Engineer: The starting design is a nanobody against an acylphosphatase from Actinomycetota.

Target: MAVRRRVLVSGRVQGVFFREACRRRAEGEGVAGAIRNLPDGRVEASFEGDPDAVRRLVVWCRSGPPSATVEELEEIEEDPIGETGFRVL

Nanobody: QVQLQESGGGLEQAGDSLRLSCAASGLTLSKYGSGWFRQAPGKEREFVAYISSNGGRTYYTNSVKGRFTISRDNAKNTVYLQMNSLKPEDTAVYYCARGDFNSLSTVSENYDYWGQGTQVTVSS

Predicted starting complex, target first:
Amino acid sequence: MAVRRRVLVSGRVQGVFFREACRRRAEGEGVAGAIRNLPDGRVEASFEGDPDAVRRLVVWCRSGPPSATVEELEEIEEDPIGETGFRVL
Amino acid sequence: QVQLQESGGGLEQAGDSLRLSCAASGLTLSKYGSGWFRQAPGKEREFVAYISSNGGRTYYTNSVKGRFTISRDNAKNTVYLQMNSLKPEDTAVYYCARGDFNSLSTVSENYDYWGQGTQVTVSS
Repeated sequence: MAVRRRVLVSGRVQGVFFREACRRRAEGEGVAGAIRNLPDGRVEASFEGDPDAVRRLVVWCRSGPPSATVEELEEIEEDPIGETGFRVL
Repeated sequence: QVQLQESGGGLEQAGDSLRLSCAASGLTLSKYGSGWFRQAPGKEREFVAYISSNGGRTYYTNSVKGRFTISRDNAKNTVYLQMNSLKPEDTAVYYCARGDFNSLSTVSENYDYWGQGTQVTVSS
């Protein structure tokens, strides 16, 4: 069964290629969803797909790309919505 | 000896109120986020409510918003769940849990310490 997770990542996480790095990993894992920068400086992502693949993406978000410094990560389980593809917003 | 212990469960009628307590011994609650989860018979354990270490951030699953309130008393090393307007669908074993982070999480595998649970039964 697919799972869906929404994460909110805080720290030095914008302007460090976080969204593009996340997209590449999500596509490589076959995980659907989206990622965007928020006006408050956080990065918000939603991941939907295989539970193990989604878990790996959430774990990756705790570190992010090499230029990022992740200080906090909030993780909220949501009901799957049937999303396909992964979008940078 | 590290222990979280829930109390306050019981049999209630729909519309009634009930307050659950979660007391910690051998571990500190005041520096970490804490949560309540519940498990109905035959179902997976589900998130109910979260509270940050100082109480400044709370978060609730949609089905309990406006009816349940999570709170904490750090001097007593205790977290509470006030449950108002109870419904039969609230029937479950309620578990308190503490994470090692002070960040919101609705995901049970992020919580490291768990109580043994207290039964709440709501009849129509």

How does it sit?

Analyst: Mainly with CDR3 along a target strand. Binder Leu104 and Thr106 form backbone hydrogen bonds with target Glu75, binder Asn110 also bonds to Glu75, and binder Val107 lies against target Arg5 and Glu75. From CDR2, Arg57 forms a salt bridge with target Glu74, and Tyr59 rests on target Ile76. Numbering is sequential along each chain. All structures here are modeled, so every effect on binding is a prediction.

Engineer: Binder Asn110, in CDR3, hydrogen-bonds to target Glu75. What does p.Asn110Tyr do?

Analyst: The design ranks far lower, with no reliable pose. The aromatic ring may be too bulky here.

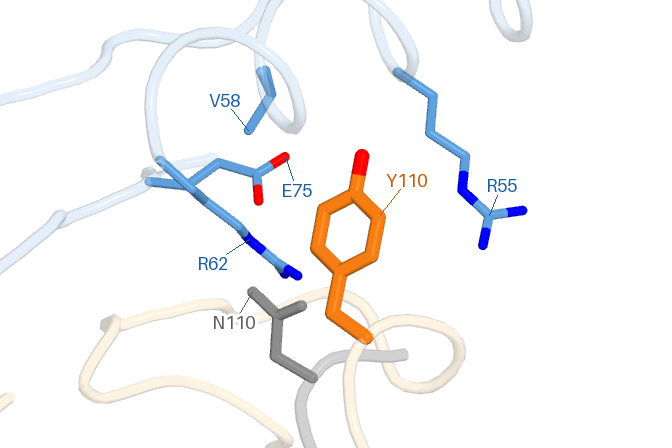
The edit p.Asn110Tyr, with the old side chain gray, the new one orange, and target Arg55, Val58, Arg62 and Glu75 blue. Each close-up shows one of several predicted models, with close polar atoms joined by dashes; some don't hold up in repeat predictions, and the text doesn't count them.

Engineer: And p.Asn110Asp, at the same contact?

Analyst: Predicted affinity falls sharply, and the placement is uncertain. Aspartate matches asparagine's size but lacks its hydrogen-bond donor and probably repels target Glu75.

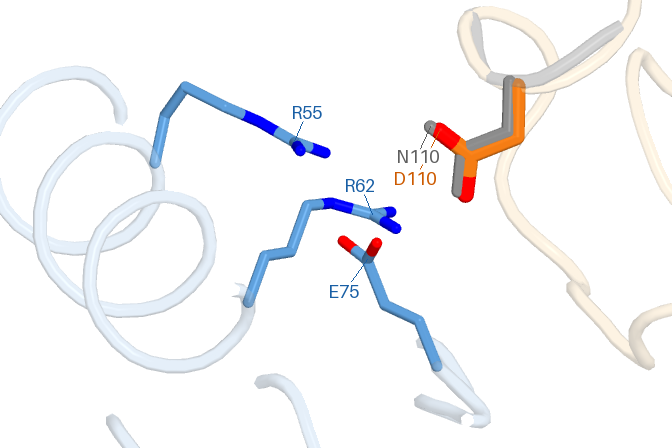
The edit p.Asn110Asp laid onto the earlier pose, near target Arg55, Arg62 and Glu75.

Engineer: Binder Ser105, also in CDR3, only grazes target Glu75. What about p.Ser105Pro?

Analyst: It ranks much lower and has no dependable pose. Proline may distort the backbone between two residues that pair with the target strand.

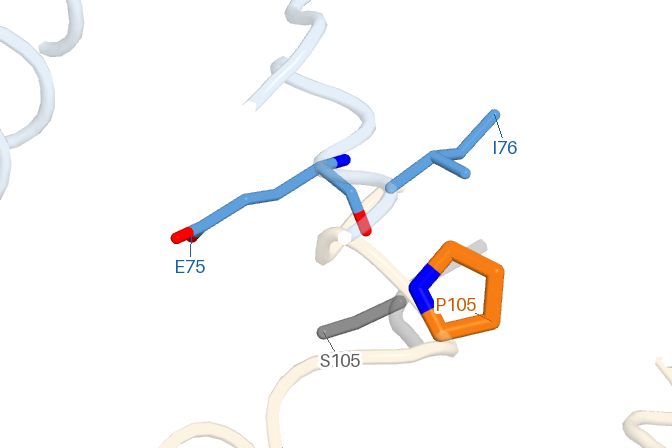
The edit p.Ser105Pro laid onto the earlier pose, beside target Glu75 and Ile76.

Engineer: Suppose that serine takes p.Ser105Ile instead?

Analyst: Predicted affinity falls steeply, with no clear binding mode. A branched, nonpolar group likely fits poorly beside the target's carboxylate.

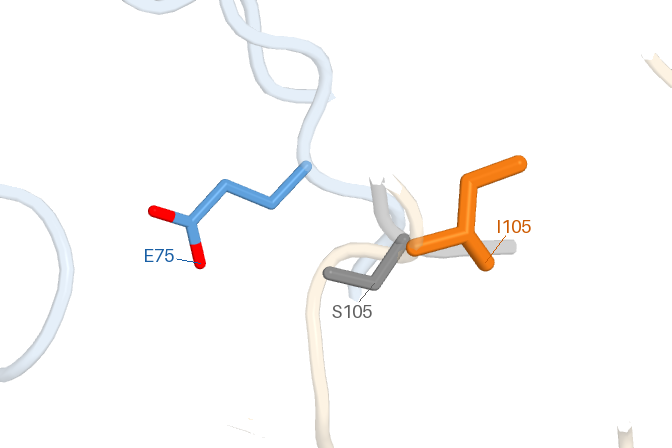
The edit p.Ser105Ile laid onto the earlier pose, beside target Glu75.

Engineer: Back at binder Asn110 and its bond to target Glu75, how does p.Asn110Ser fare?

Analyst: It ranks higher and becomes the working design. Ser110 keeps the bond, binder Ser105 gains one to Glu75, and binder Phe101 now meets target Arg62. A smaller donor may let the loop settle closer.

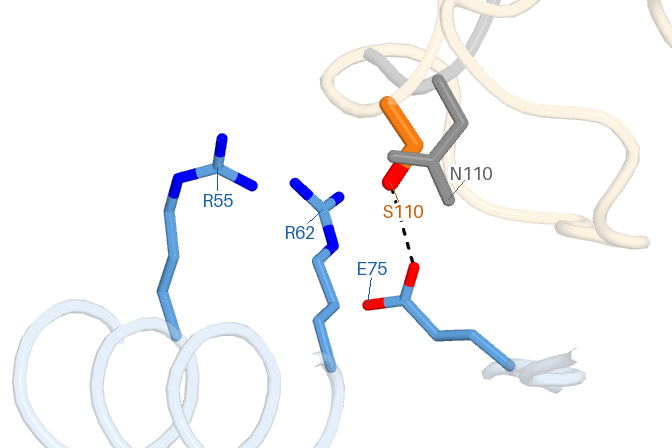
The edit p.Asn110Ser with target Arg55, Arg62 and Glu75.

Engineer: With binder Ser110 now bonding to target Glu75, what follows from p.Ser110Ile?

Analyst: A large fall in predicted affinity. No convincing pose emerges, plausibly because isoleucine adds bulk and has no side-chain donor.

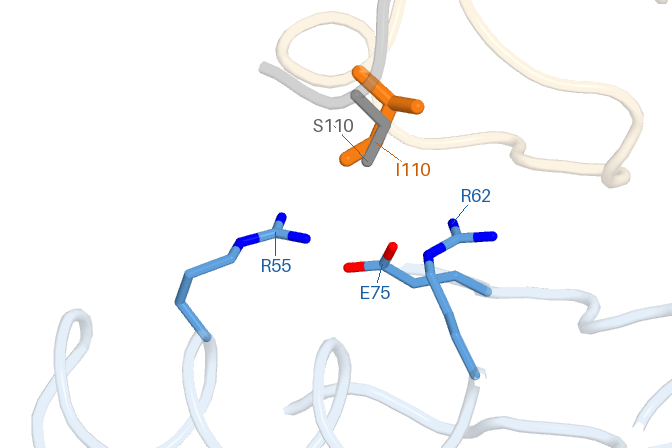
The edit p.Ser110Ile with target Arg55, Arg62 and Glu75.

Engineer: Binder Leu104, in CDR3, leans on target Glu74 and pairs with the backbone of Glu75. What about p.Leu104Arg?

Analyst: The design ranks far lower and cannot be placed reliably. Despite the nearby acids, this spot may need compact nonpolar packing, and binder Arg57 already supplies a partner for Glu74.

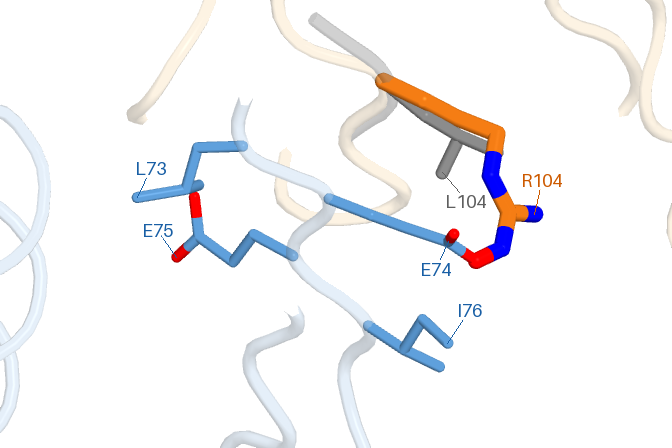
The edit p.Leu104Arg along target residues Leu73 to Ile76.

Engineer: And p.Leu104Pro, against that same strand?

Analyst: Predicted affinity falls a long way, leaving the pose unresolved. Proline has no backbone NH and restricts the chain, which probably disrupts pairing with target Glu75.

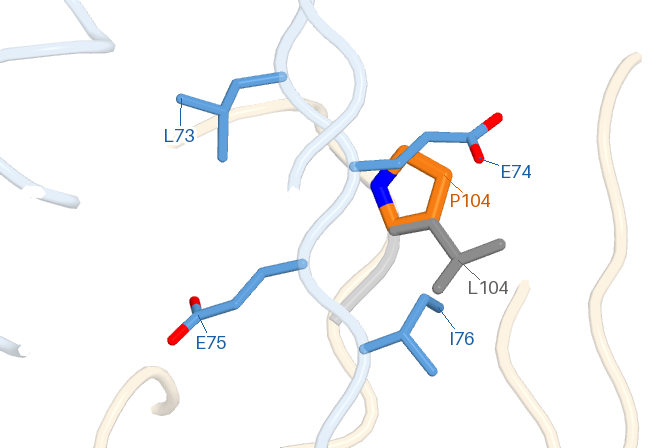
The edit p.Leu104Pro along target residues Leu73 to Ile76.

Engineer: Binder Ser105 now both touches and hydrogen-bonds to target Glu75. What does p.Ser105Lys give?

Analyst: A much lower rank, without a trustworthy pose. Lysine complements glutamate in charge, but it may be too long for the space.

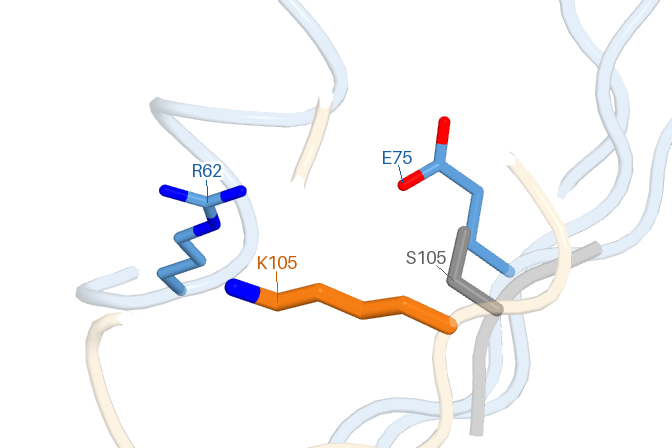
The edit p.Ser105Lys with target Arg62 and Glu75.

Engineer: Binder Ser103, in CDR3, rests against target Leu73. How does p.Ser103Arg do?

Analyst: It ranks far below the working design, with no settled placement. Arginine could crowd the strand or repel target Arg62.

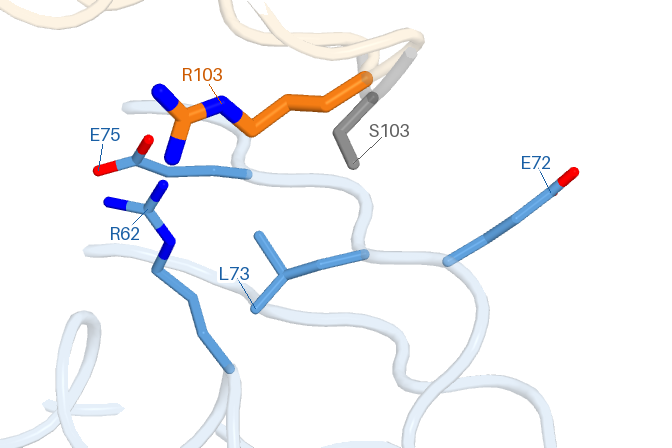
The edit p.Ser103Arg with target Arg62, Glu72, Leu73 and Glu75.

Engineer: Binder Asp100, in CDR3, has no consistent contact with the target. What about p.Asp100Thr?

Analyst: Predicted affinity rises, and this becomes the working design. Thr100 makes no lasting contact either, while binder Ser103 shifts its packing from target Leu73 to Glu72. The contacts don't explain the gain, though loop shape or the loss of a negative charge might.

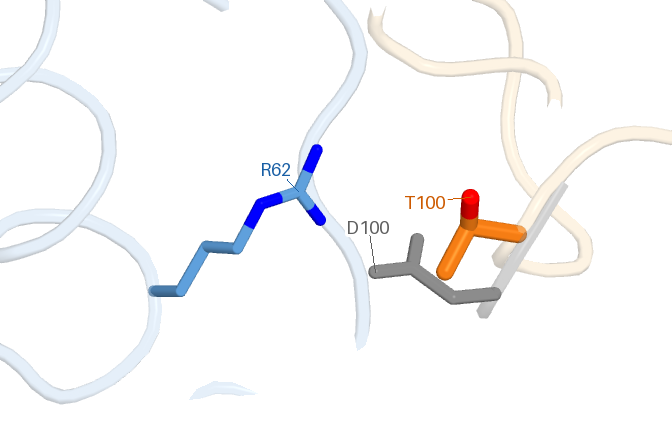
The edit p.Asp100Thr with target Arg62.

Engineer: Over in CDR1, binder Lys31 has no regular partner on the target. What does p.Lys31Arg do?

Analyst: The rank is about level, so Lys31 stays. Arginine keeps the charge and likewise finds no partner. A salt bridge between binder Glu109 and target Arg55 disappears, with little apparent cost.

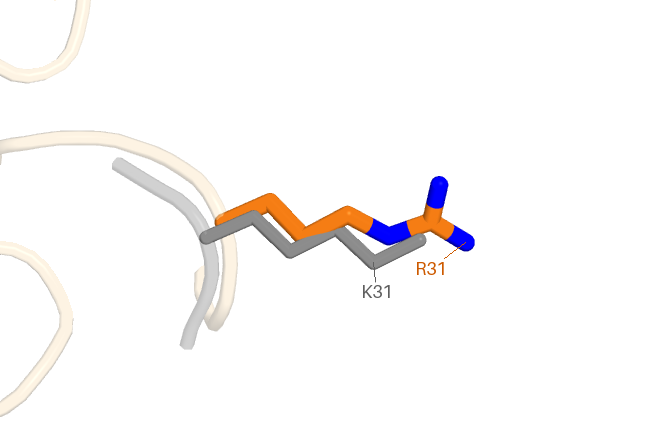
The edit p.Lys31Arg, with no target residue close enough to be drawn.

Engineer: Binder Phe101, in CDR3, lies against Arg62 on a target helix. And p.Phe101Tyr?

Analyst: That design ranks higher and takes over as the working design. Tyr101 keeps the Arg62 contact. Its more electron-rich, polar ring may suit arginine better, although no new bond appears at this position to confirm that.

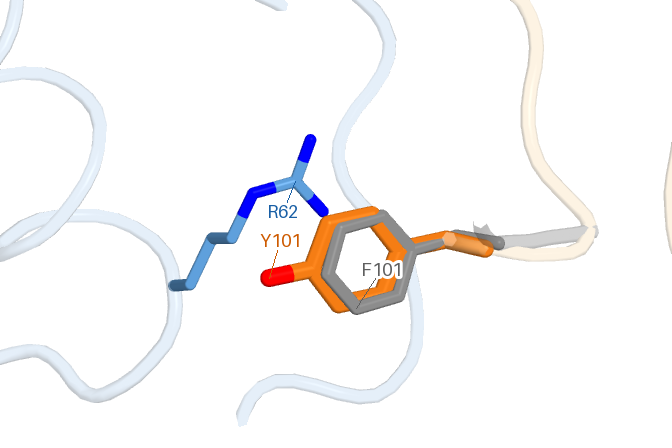
The edit p.Phe101Tyr with target Arg62.

Engineer: Binder Val107, in CDR3, nestles against target Arg5, Glu75 and Glu77. What comes of p.Val107Ser?

Analyst: Predicted affinity falls heavily. Serine hydrogen-bonds to Arg5 but loses valine's packing. Even charged side chains have nonpolar stems, and covering them seems worth more than the new bond.

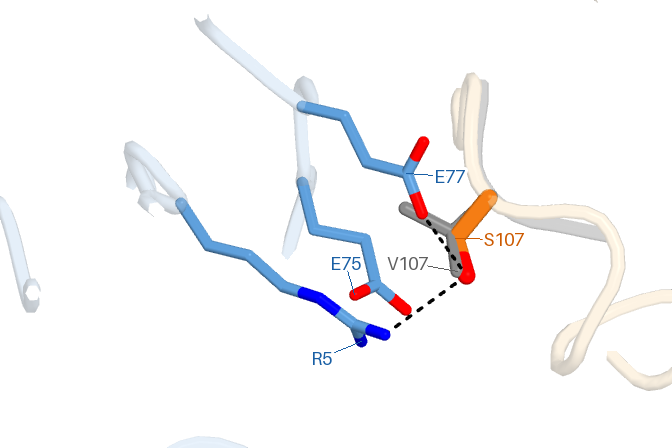
The edit p.Val107Ser with target Arg5, Glu75 and Glu77.

Engineer: Returning to binder Ser105 and its bond to target Glu75, what about p.Ser105Tyr?

Analyst: It ranks much lower, and no firm pose is found. Tyrosine retains a hydroxyl but holds it far out on a ring. Together with proline, isoleucine and lysine, it suggests a tight site suited to a small polar residue.

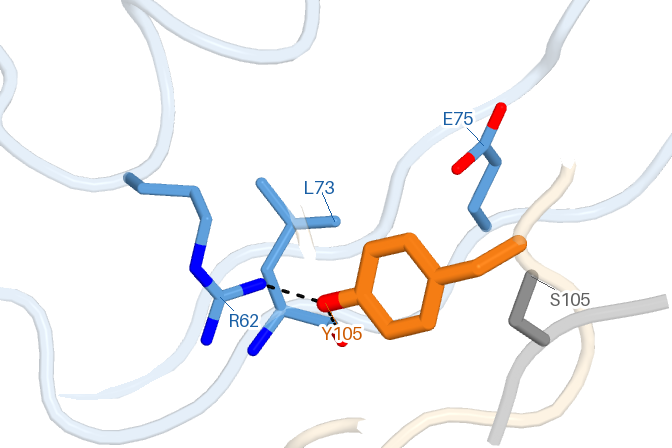
The edit p.Ser105Tyr with target Arg62, Leu73 and Glu75.

Engineer: Binder Ser110 still bonds to target Glu75. How does p.Ser110Pro compare?

Analyst: The fall in predicted affinity is large, and the placement doubtful. Proline removes the donor and may bend the loop. Of the residues tried here, only serine and asparagine, both compact, neutral donors, support a clear pose.

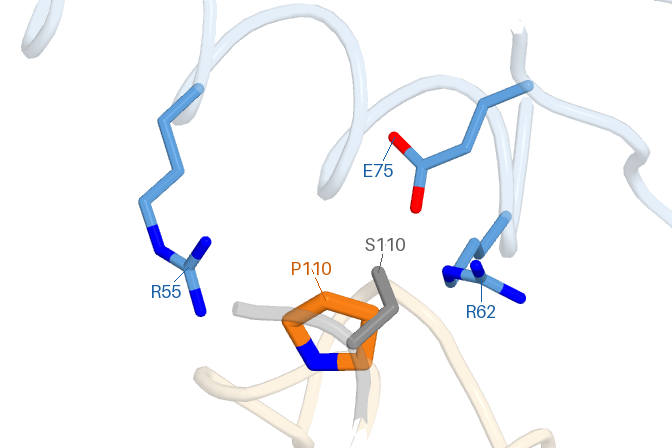
The edit p.Ser110Pro laid onto the earlier pose, near target Arg55, Arg62 and Glu75.

Engineer: Binder Thr106, in CDR3, pairs with the backbone of target Glu75, touches Ile76 and bonds to the backbone of Glu77. What happens with p.Thr106Pro?

Analyst: The design ranks far lower and lacks a credible pose. Losing both the backbone NH and the hydroxyl probably breaks its hold on the strand.

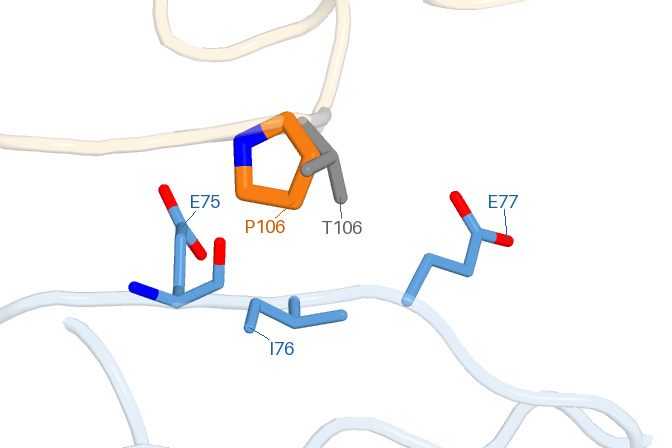
The edit p.Thr106Pro laid onto the earlier pose, beside target Glu75, Ile76 and Glu77.

Engineer: Binder Asn102, in CDR3, just brushes target Glu72. What about p.Asn102Lys?

Analyst: Predicted affinity falls sharply. Lysine only skims target Val70 and Glu71, forming no salt bridge, and binder Ser105 stops packing against Glu75. The loop may shift, though such small contact changes don't fully explain the drop.

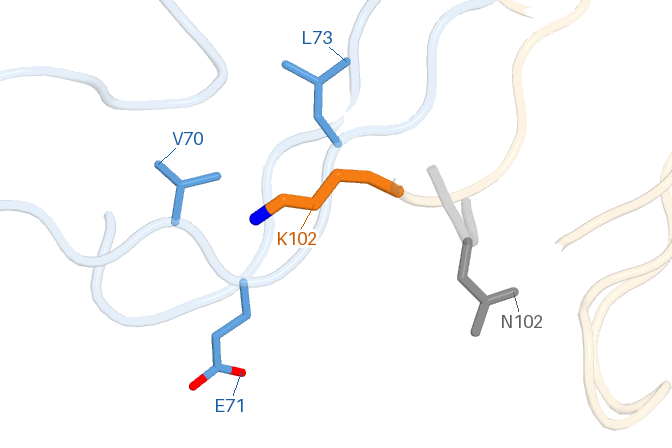
The edit p.Asn102Lys with target Val70, Glu71 and Leu73.

Engineer: Which design is best overall?

Analyst: The one carrying p.Asn110Ser, p.Asp100Thr and p.Phe101Tyr. It ranks far higher than the start, with moderate confidence in its predicted interface.

Final sequence: QVQLQESGGGLEQAGDSLRLSCAASGLTLSKYGSGWFRQAPGKEREFVAYISSNGGRTYYTNSVKGRFTISRDNAKNTVYLQMNSLKPEDTAVYYCARGTYNSLSTVSESYDYWGQGTQVTVSS

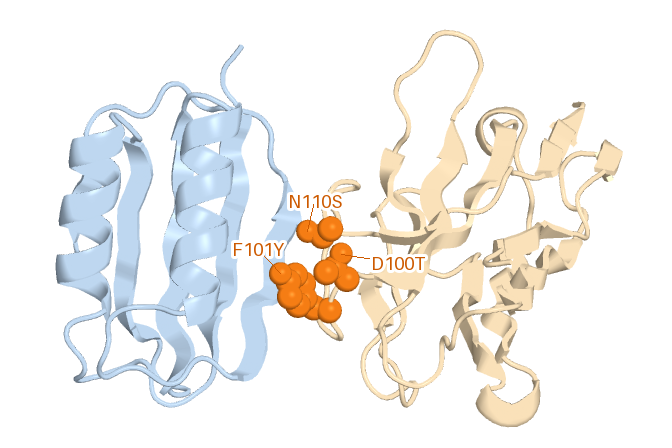
The whole final complex, with the target pale blue, the binder pale orange and the side chains that differ from the start as orange spheres.

Engineer: So what does this target want from a binder?

Analyst: The predictions favor a CDR3 that pairs with the strand around target Glu75, through the backbones of binder Leu104 and Thr106, with small hydroxyl side chains at 105 and 110 bonding to that glutamate. Binder Ser103 and Thr106 also bond to the backbones of target Leu73 and Glu77, respectively.

Around that core, they favor nonpolar packing from binder Leu104 on target Glu74 and Ile76, and from binder Val107 on target Arg5, Glu75 and Glu77. Tyrosine suits binder position 101 against target Arg62, and threonine outranks aspartate at 100. Binder Arg57 and Tyr59 keep their contacts with target Glu74 and Ile76, but no edit tests them.

The predictions argue against proline at binder positions 104 to 106 or 110, bulk at 105 or 110, an acid at 110, and trading the packing of Val107 for a hydrogen bond. Although the strand is acidic, long positive side chains at binder positions 102 to 105 all rank far lower, so fit appears to matter more than opposite charge.